# Antibody design against a phage tail assembly protein

The target is a phage tail assembly protein from Pseudomonadota.

Target sequence: MVAKITKPAGADEDKKDLPAWLKPGDGFVDVVLSRALDLSGSKTTVLRVREVTVDDQLTVEEMKGSEARKEISLFANLCEVSPADIAKLPLRDYARLQASLGVFTD

Starting antibody Fv, numbered sequentially along each chain: VH: QVQLVQSGPEVKKPGTSMKISCKASGFTFTKYSIQWVRQARGQRLEWIGWIIPLTGNTNYAQKFQERVTITRDMSTSTAYMELSSLRSEDTAVYYCAAMRLRIMAIEYWGQGTLVTVSS VL: DIQMTQSPSSLSASVGDRVTITCRASQSIDGDLNWYQQKPGRAPKLLIYAADLLDSGVPSRFSGSGSGTDFTLTISSLQPEDFATYYCQQVAGGTSTFGQGTKLEIK

All structures and binding outcomes here are computed, not measured.

## Design 1

We begin with heavy-chain Ile52Met and light-chain Asp55Ser. Ile52, in CDR-H2, rests against target Gln98; Asp55, in CDR-L2, forms a salt bridge with target Lys16.

With these substitutions, predicted binding holds steady, and the starting design remains the incumbent. Met52 keeps the Gln98 contact. Ser55 loses its bridge and heavy-chain Arg100 and Glu107 lose theirs, at no evident cost.

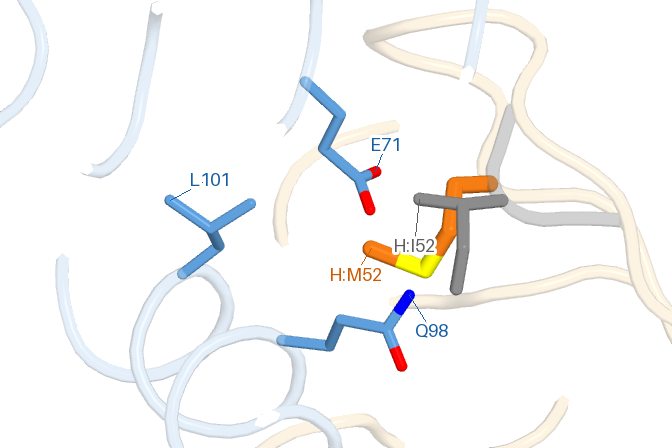
Heavy-chain Ile52Met near target Gln98, with the old side chain gray, the new one orange and target residues blue. Only one of the repeated predictions is pictured each time, with dashes for its possible hydrogen bonds; the text goes by what most predictions agree on, which may be fewer bonds.

## Design 2

Next come heavy-chain Leu54Phe and Arg102Lys. Leu54, in CDR-H2, touches target Gln57 and Leu101. Arg102, in CDR-H3, lies against target Leu18 and Gly102 and pairs with Asp14.

The pair is predicted to strengthen binding and becomes the incumbent. Phe54 meets target Val52, Gln57 and Leu74, a largely hydrophobic patch suited to a ring. Lys102 adds target Val103 and switches its salt bridge to Asp106. Either substitution could be responsible.

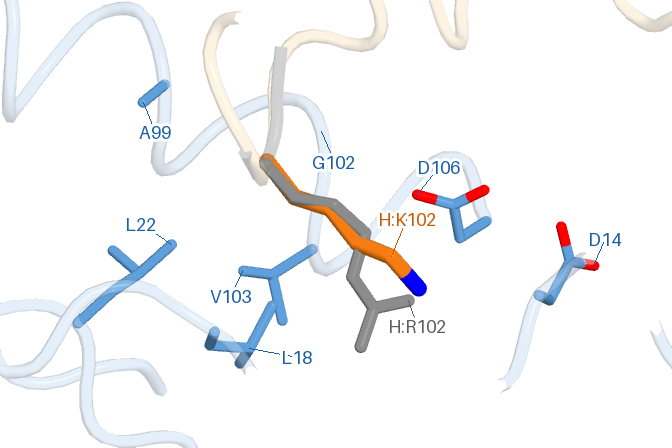
Heavy-chain Arg102Lys among target Asp14, Leu18, Val103 and Asp106.

## Design 3

Heavy-chain Phe54Thr replaces the ring lying against target Val52, Gln57 and Leu74.

Computed binding strength seems lower than for the incumbent, so Phe54 stays. Threonine only grazes target Gln57 and Leu101, and is probably too short and polar to cover the patch.

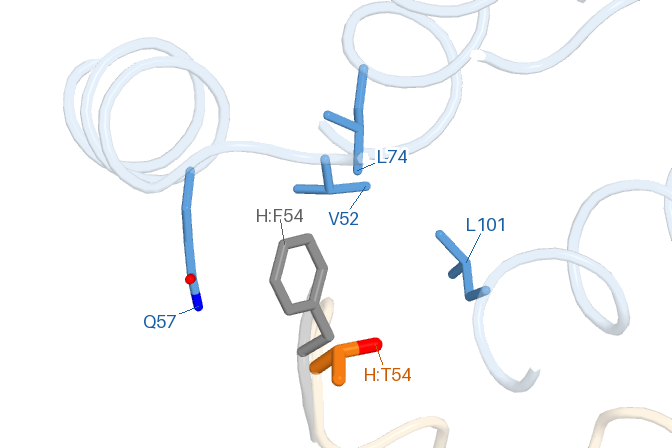
Heavy-chain Phe54Thr beside target Val52, Gln57, Leu74 and Leu101.

## Design 4

This design combines light-chain Asp32Trp, Tyr49Trp and Leu53Tyr. Asp32, in CDR-L1, brushes target Trp21. Framework Tyr49 hydrogen-bonds to the backbone of target Asp17, which Leu53 in CDR-L2 also touches.

Against the target, these make for a far worse predicted binder and are dropped. Trp32 contacts target Trp21, Arg92, Ala95 and Arg96, Trp49 meets Leu18 and Pro19, and Tyr53 bonds to the Ala20 backbone. However, the Asp17 contacts and several heavy-chain contacts disappear. The added bulk may shift the whole antibody.

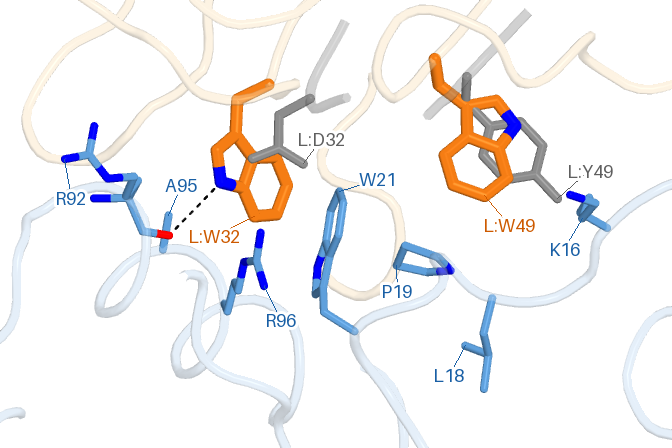
Light-chain Asp32Trp and Tyr49Trp near target Leu18, Pro19, Trp21 and Arg96.

## Design 5

Here we try heavy-chain Arg100Asn and light-chain Asp30Gln. Arg100, in CDR-H3, forms salt bridges with target Asp14 and Asp106; Asp30, in CDR-L1, does so with target Arg92 and Arg96.

Our calculations indicate that the pair disfavors complex formation, and the incumbent stands. Asn100 has no lasting contact, while Gln30 touches Arg92 and hydrogen-bonds to Arg96. Lost charge pairing is a plausible cause, though we cannot separate the two sites.

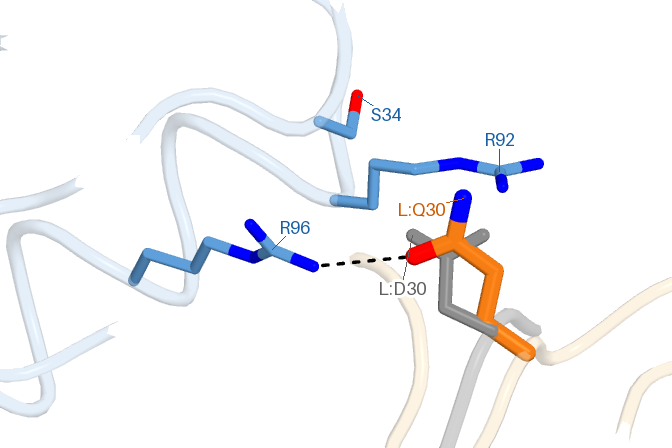
Light-chain Asp30Gln facing target Arg92 and Arg96.

## Design 6

Heavy-chain Arg100Asn returns, joined by Thr30His and Gly56Tyr on the same chain. Arg100 pairs with target Asp14 and Asp106, Thr30 in CDR-H1 hydrogen-bonds through its backbone to target Thr105, and Gly56 in CDR-H2 skims target Glu67.

The predicted effect is unfavorable for binding, so none is kept. His30 bonds to the backbone of target Phe104, Tyr56 takes over the Glu67 contact from heavy-chain Asn57, and Asn100 scarcely reaches target Lys16. Heavy-chain Lys31 loses target Asp106. The new contacts apparently fail to offset the losses.

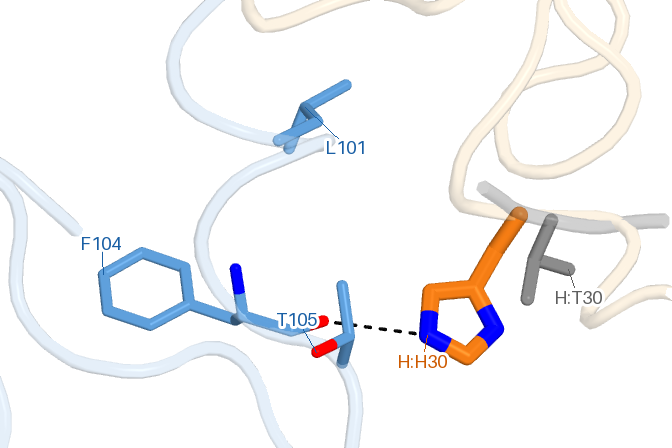
Heavy-chain Thr30His near target Phe104 and Thr105.

## Design 7

Heavy-chain Lys102Leu alters a residue that lies along target Leu18, Gly102 and Val103 and pairs with Asp106.

With leucine, predicted binding weakens sharply, and Lys102 stays. Leucine retains the nonpolar contacts and adds target Leu22, but neither it nor heavy-chain Lys31 now pairs with Asp106. This site seems to need a positive tip as well as a hydrocarbon stem.

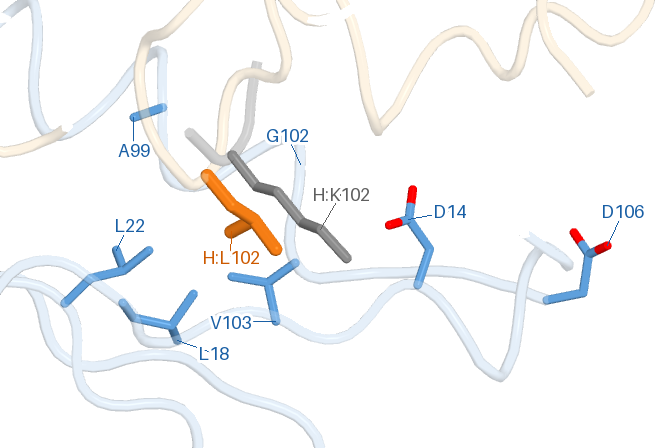
Heavy-chain Lys102Leu among target Leu18, Leu22, Val103 and Asp106.

## Design 8

Light-chain Gly93Tyr adds a side chain in CDR-L3, where glycine hardly reaches target Leu91.

What this does to binding, in the model, is strengthen it, giving a new incumbent. Tyr93 lies against target Leu91 and Arg92 and hydrogen-bonds to the latter, while heavy-chain Met104 gains target Trp21. Replacing glycine may both fill a gap and steady the loop.

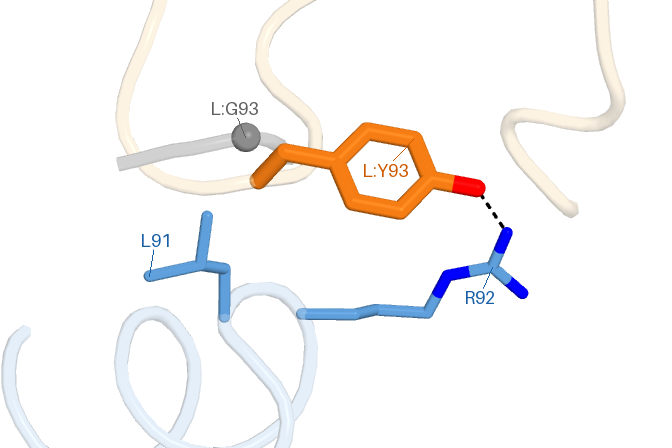
Light-chain Gly93Tyr beside target Leu91 and Arg92.

## Design 9

Light-chain Asp52Asn, in CDR-L2, and Thr95Pro, in CDR-L3, change residues with no stable target contact.

Predicted binding strength is far lower than for the incumbent, and both are discarded. Neither new residue engages the target, and light-chain Asp32 even gains a hydrogen bond to target Trp21. The contacts do not explain the drop, although proline might distort its loop.

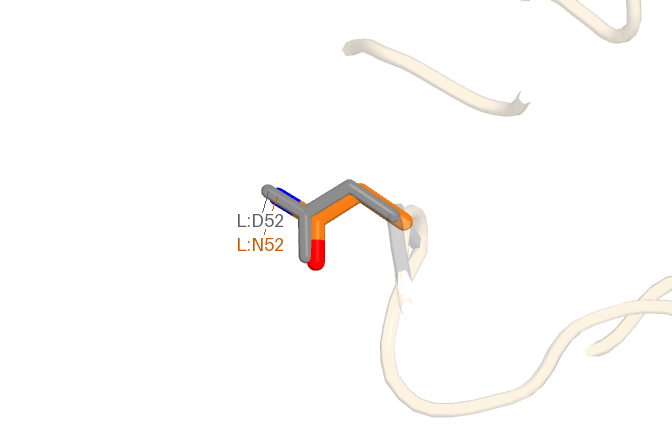
Light-chain Asp52Asn, with no target residue close enough to draw.

## Design 10

Consider light-chain Asp30Ala, Asp55Thr and Tyr93Arg. Asp30 pairs with target Arg92 and Arg96, Asp55 pairs with target Lys16, and Tyr93 contacts target Leu91 and Arg92.

These make for a worse predicted binder, leaving the incumbent in place. Ala30 and Thr55 give up their salt bridges, and Arg93 brings positive charge close to Arg92. Together they probably suit these basic target residues poorly.

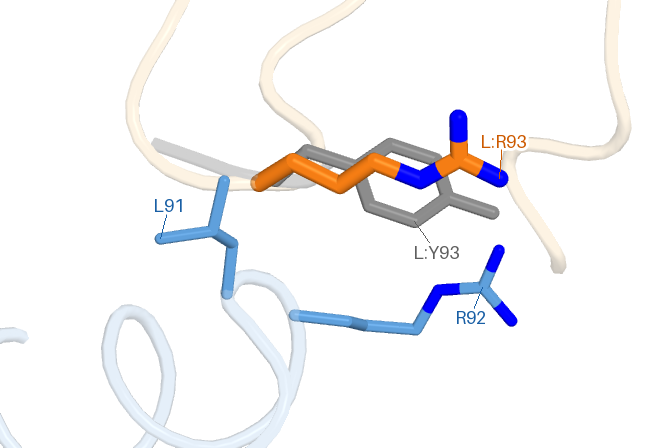
Light-chain Tyr93Arg beside target Leu91 and Arg92.

## Design 11

We turn to heavy-chain Pro53Ala, Arg100Asp and Met104Arg. Pro53, in CDR-H2, has no persistent contact. Arg100 pairs with target Asp14 and Asp106, and Met104, in CDR-H3, rests on target Trp21 and Ala99.

Our calculations indicate that the trio favors complex formation, and it becomes the incumbent. Ala53 and Asp100 make no lasting contact, so the Arg100 bridges are dispensable here. Arg104 keeps methionine's partners, and heavy-chain Leu101 gains target Leu101. Arginine can interact well with a tryptophan ring, but no single substitution can be credited.

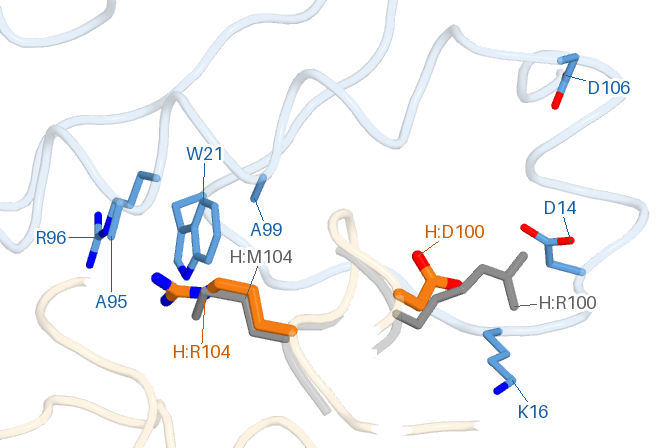
Heavy-chain Met104Arg and Arg100Asp near target Asp14, Trp21, Ala99 and Asp106.

## Design 12

Heavy-chain Lys31Asn changes a CDR-H1 residue resting against target Thr105.

The computed effect is neutral for binding, and Lys31 is retained. Asn31 touches target Gly102 and hydrogen-bonds to Thr105 and Asp106. Such bonds may merely replace bonds to water.

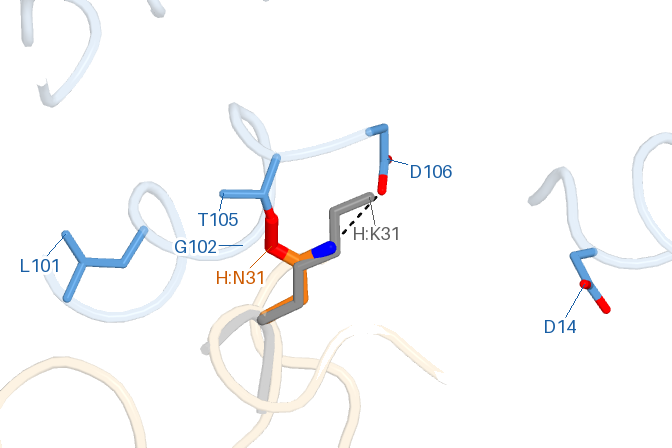
Heavy-chain Lys31Asn near target Gly102, Thr105 and Asp106.

## Design 13

Light-chain Tyr93His swaps the ring that now touches and hydrogen-bonds to target Arg92.

With histidine, predicted binding holds steady, and Tyr93 stays. His93 reproduces both interactions, which probably explains the tie.

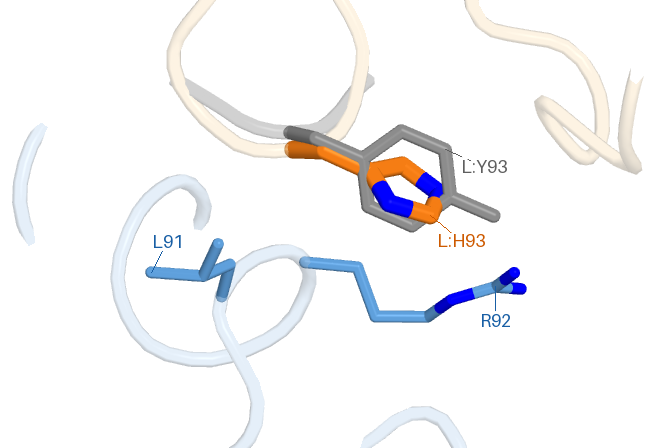
Light-chain Tyr93His beside target Leu91 and Arg92.

## Design 14

Light-chain Asp30Lys comes with light-chain Leu53Ser. Asp30 pairs with target Arg92 and Arg96, and Leu53 leans on target Asp17.

The pair is expected to weaken binding and is set aside. Lys30 puts like charge beside Arg92, while Ser53 hardly reaches Asp17. Every design that removes Asp30 fares worse, suggesting that its charge matters, though it is never changed alone.

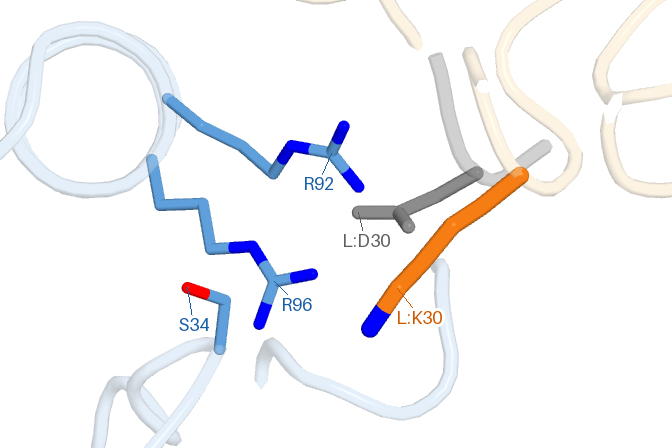
Light-chain Asp30Lys facing target Arg92 and Arg96.

## Design 15

Heavy-chain Thr28Ser trims a CDR-H1 residue that only brushes target Asp106.

Modelled binding strength seems level with the incumbent, which we keep. Ser28 just grazes target Thr105, so this peripheral methyl group probably contributes little.

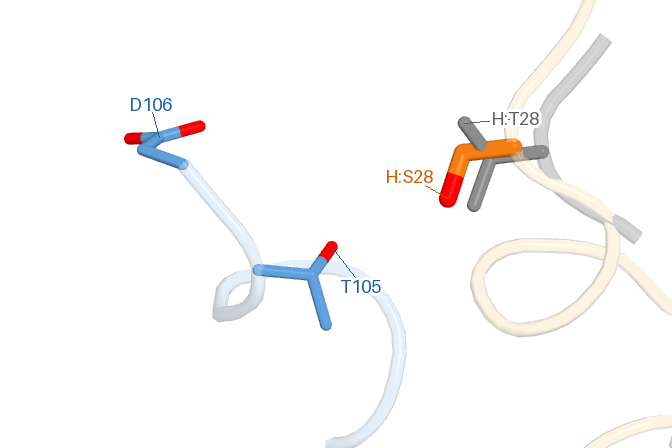
Heavy-chain Thr28Ser near target Thr105 and Asp106.

## Design 16

Heavy-chain Ala53Pro and Lys102Arg and light-chain Tyr93Gly restore three starting residues. Ala53 has no lasting contact, Lys102 lies along target Leu18, Gly102 and Val103, and Tyr93 bonds to target Arg92.

The reversions make for a worse predicted binder and are not adopted. Pro53 stays out of contact, Arg102 adds target Leu22, and Gly93 loses Arg92. Design 8 makes glycine a likely contributor, without clearing the other two.

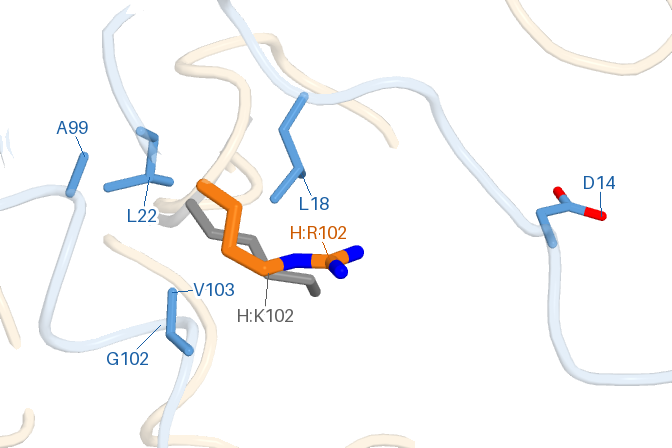
Heavy-chain Lys102Arg among target Leu18, Leu22, Gly102 and Val103.

## Design 17

Light-chain Tyr93Ala removes the ring and hydroxyl that engage target Arg92.

Our calculations indicate that this is neutral toward complex formation, so Tyr93 remains. Ala93 touches target Leu91 instead, and light-chain Tyr49 again lies against target Asp17. The Arg92 hydrogen bond thus looks optional; having a side chain at all may be what counts.

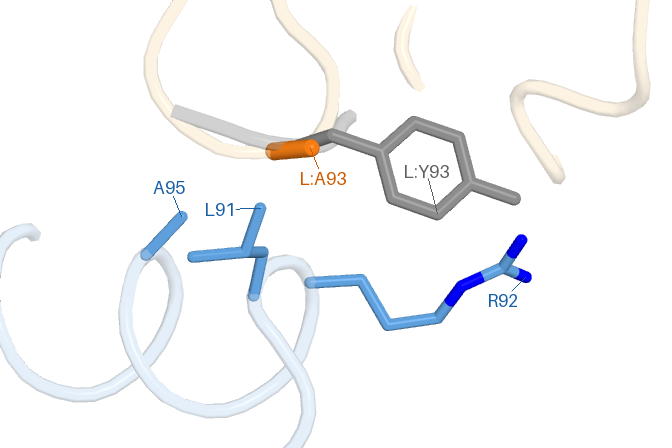
Light-chain Tyr93Ala near target Leu91, Arg92 and Ala95.

## What the target wants

The best overall is design 11, with a confidently modelled interface and far better predicted binding than the start. It carries heavy-chain Pro53Ala, Leu54Phe, Arg100Asp, Arg102Lys and Met104Arg, plus light-chain Gly93Tyr.

Final sequence: VH: QVQLVQSGPEVKKPGTSMKISCKASGFTFTKYSIQWVRQARGQRLEWIGWIIAFTGNTNYAQKFQERVTITRDMSTSTAYMELSSLRSEDTAVYYCAAMDLKIRAIEYWGQGTLVTVSS VL: DIQMTQSPSSLSASVGDRVTITCRASQSIDGDLNWYQQKPGRAPKLLIYAADLLDSGVPSRFSGSGSGTDFTLTISSLQPEDFATYYCQQVAYGTSTFGQGTKLEIK

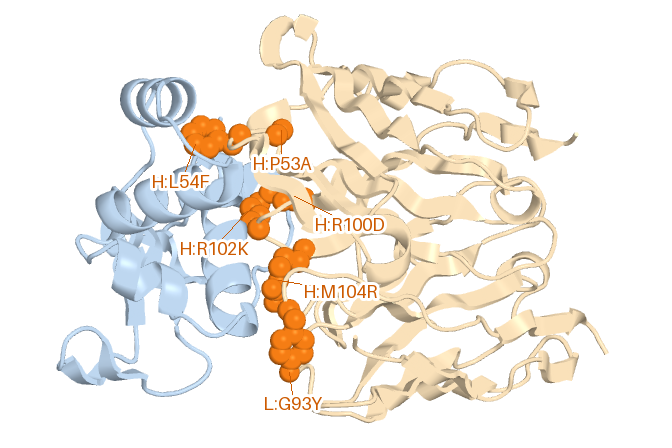
The final complex, with the target pale blue, the antibody pale orange and side chains that differ from the start as orange spheres.

On the heavy chain, the predictions favor a large hydrophobic residue at 54, against target Val52, Gln57 and Leu74. They favor lysine over leucine at 102, beside target Leu18 and Val103, although its Asp106 salt bridge is absent from the final model. Arg104 fits against target Trp21 in company with Ala53 and Asp100. Thr55 and Asn57 hydrogen-bond to target Glu71, but neither is varied.

On the light chain, the predictions favor an acid at 30, facing target Arg92 and Arg96, and tyrosine, histidine or alanine over glycine at 93. They disfavor designs that add positive charge near target Arg92, enlarge light-chain 32, 49 and 53 together, or combine light-chain Asp52Asn with Thr95Pro.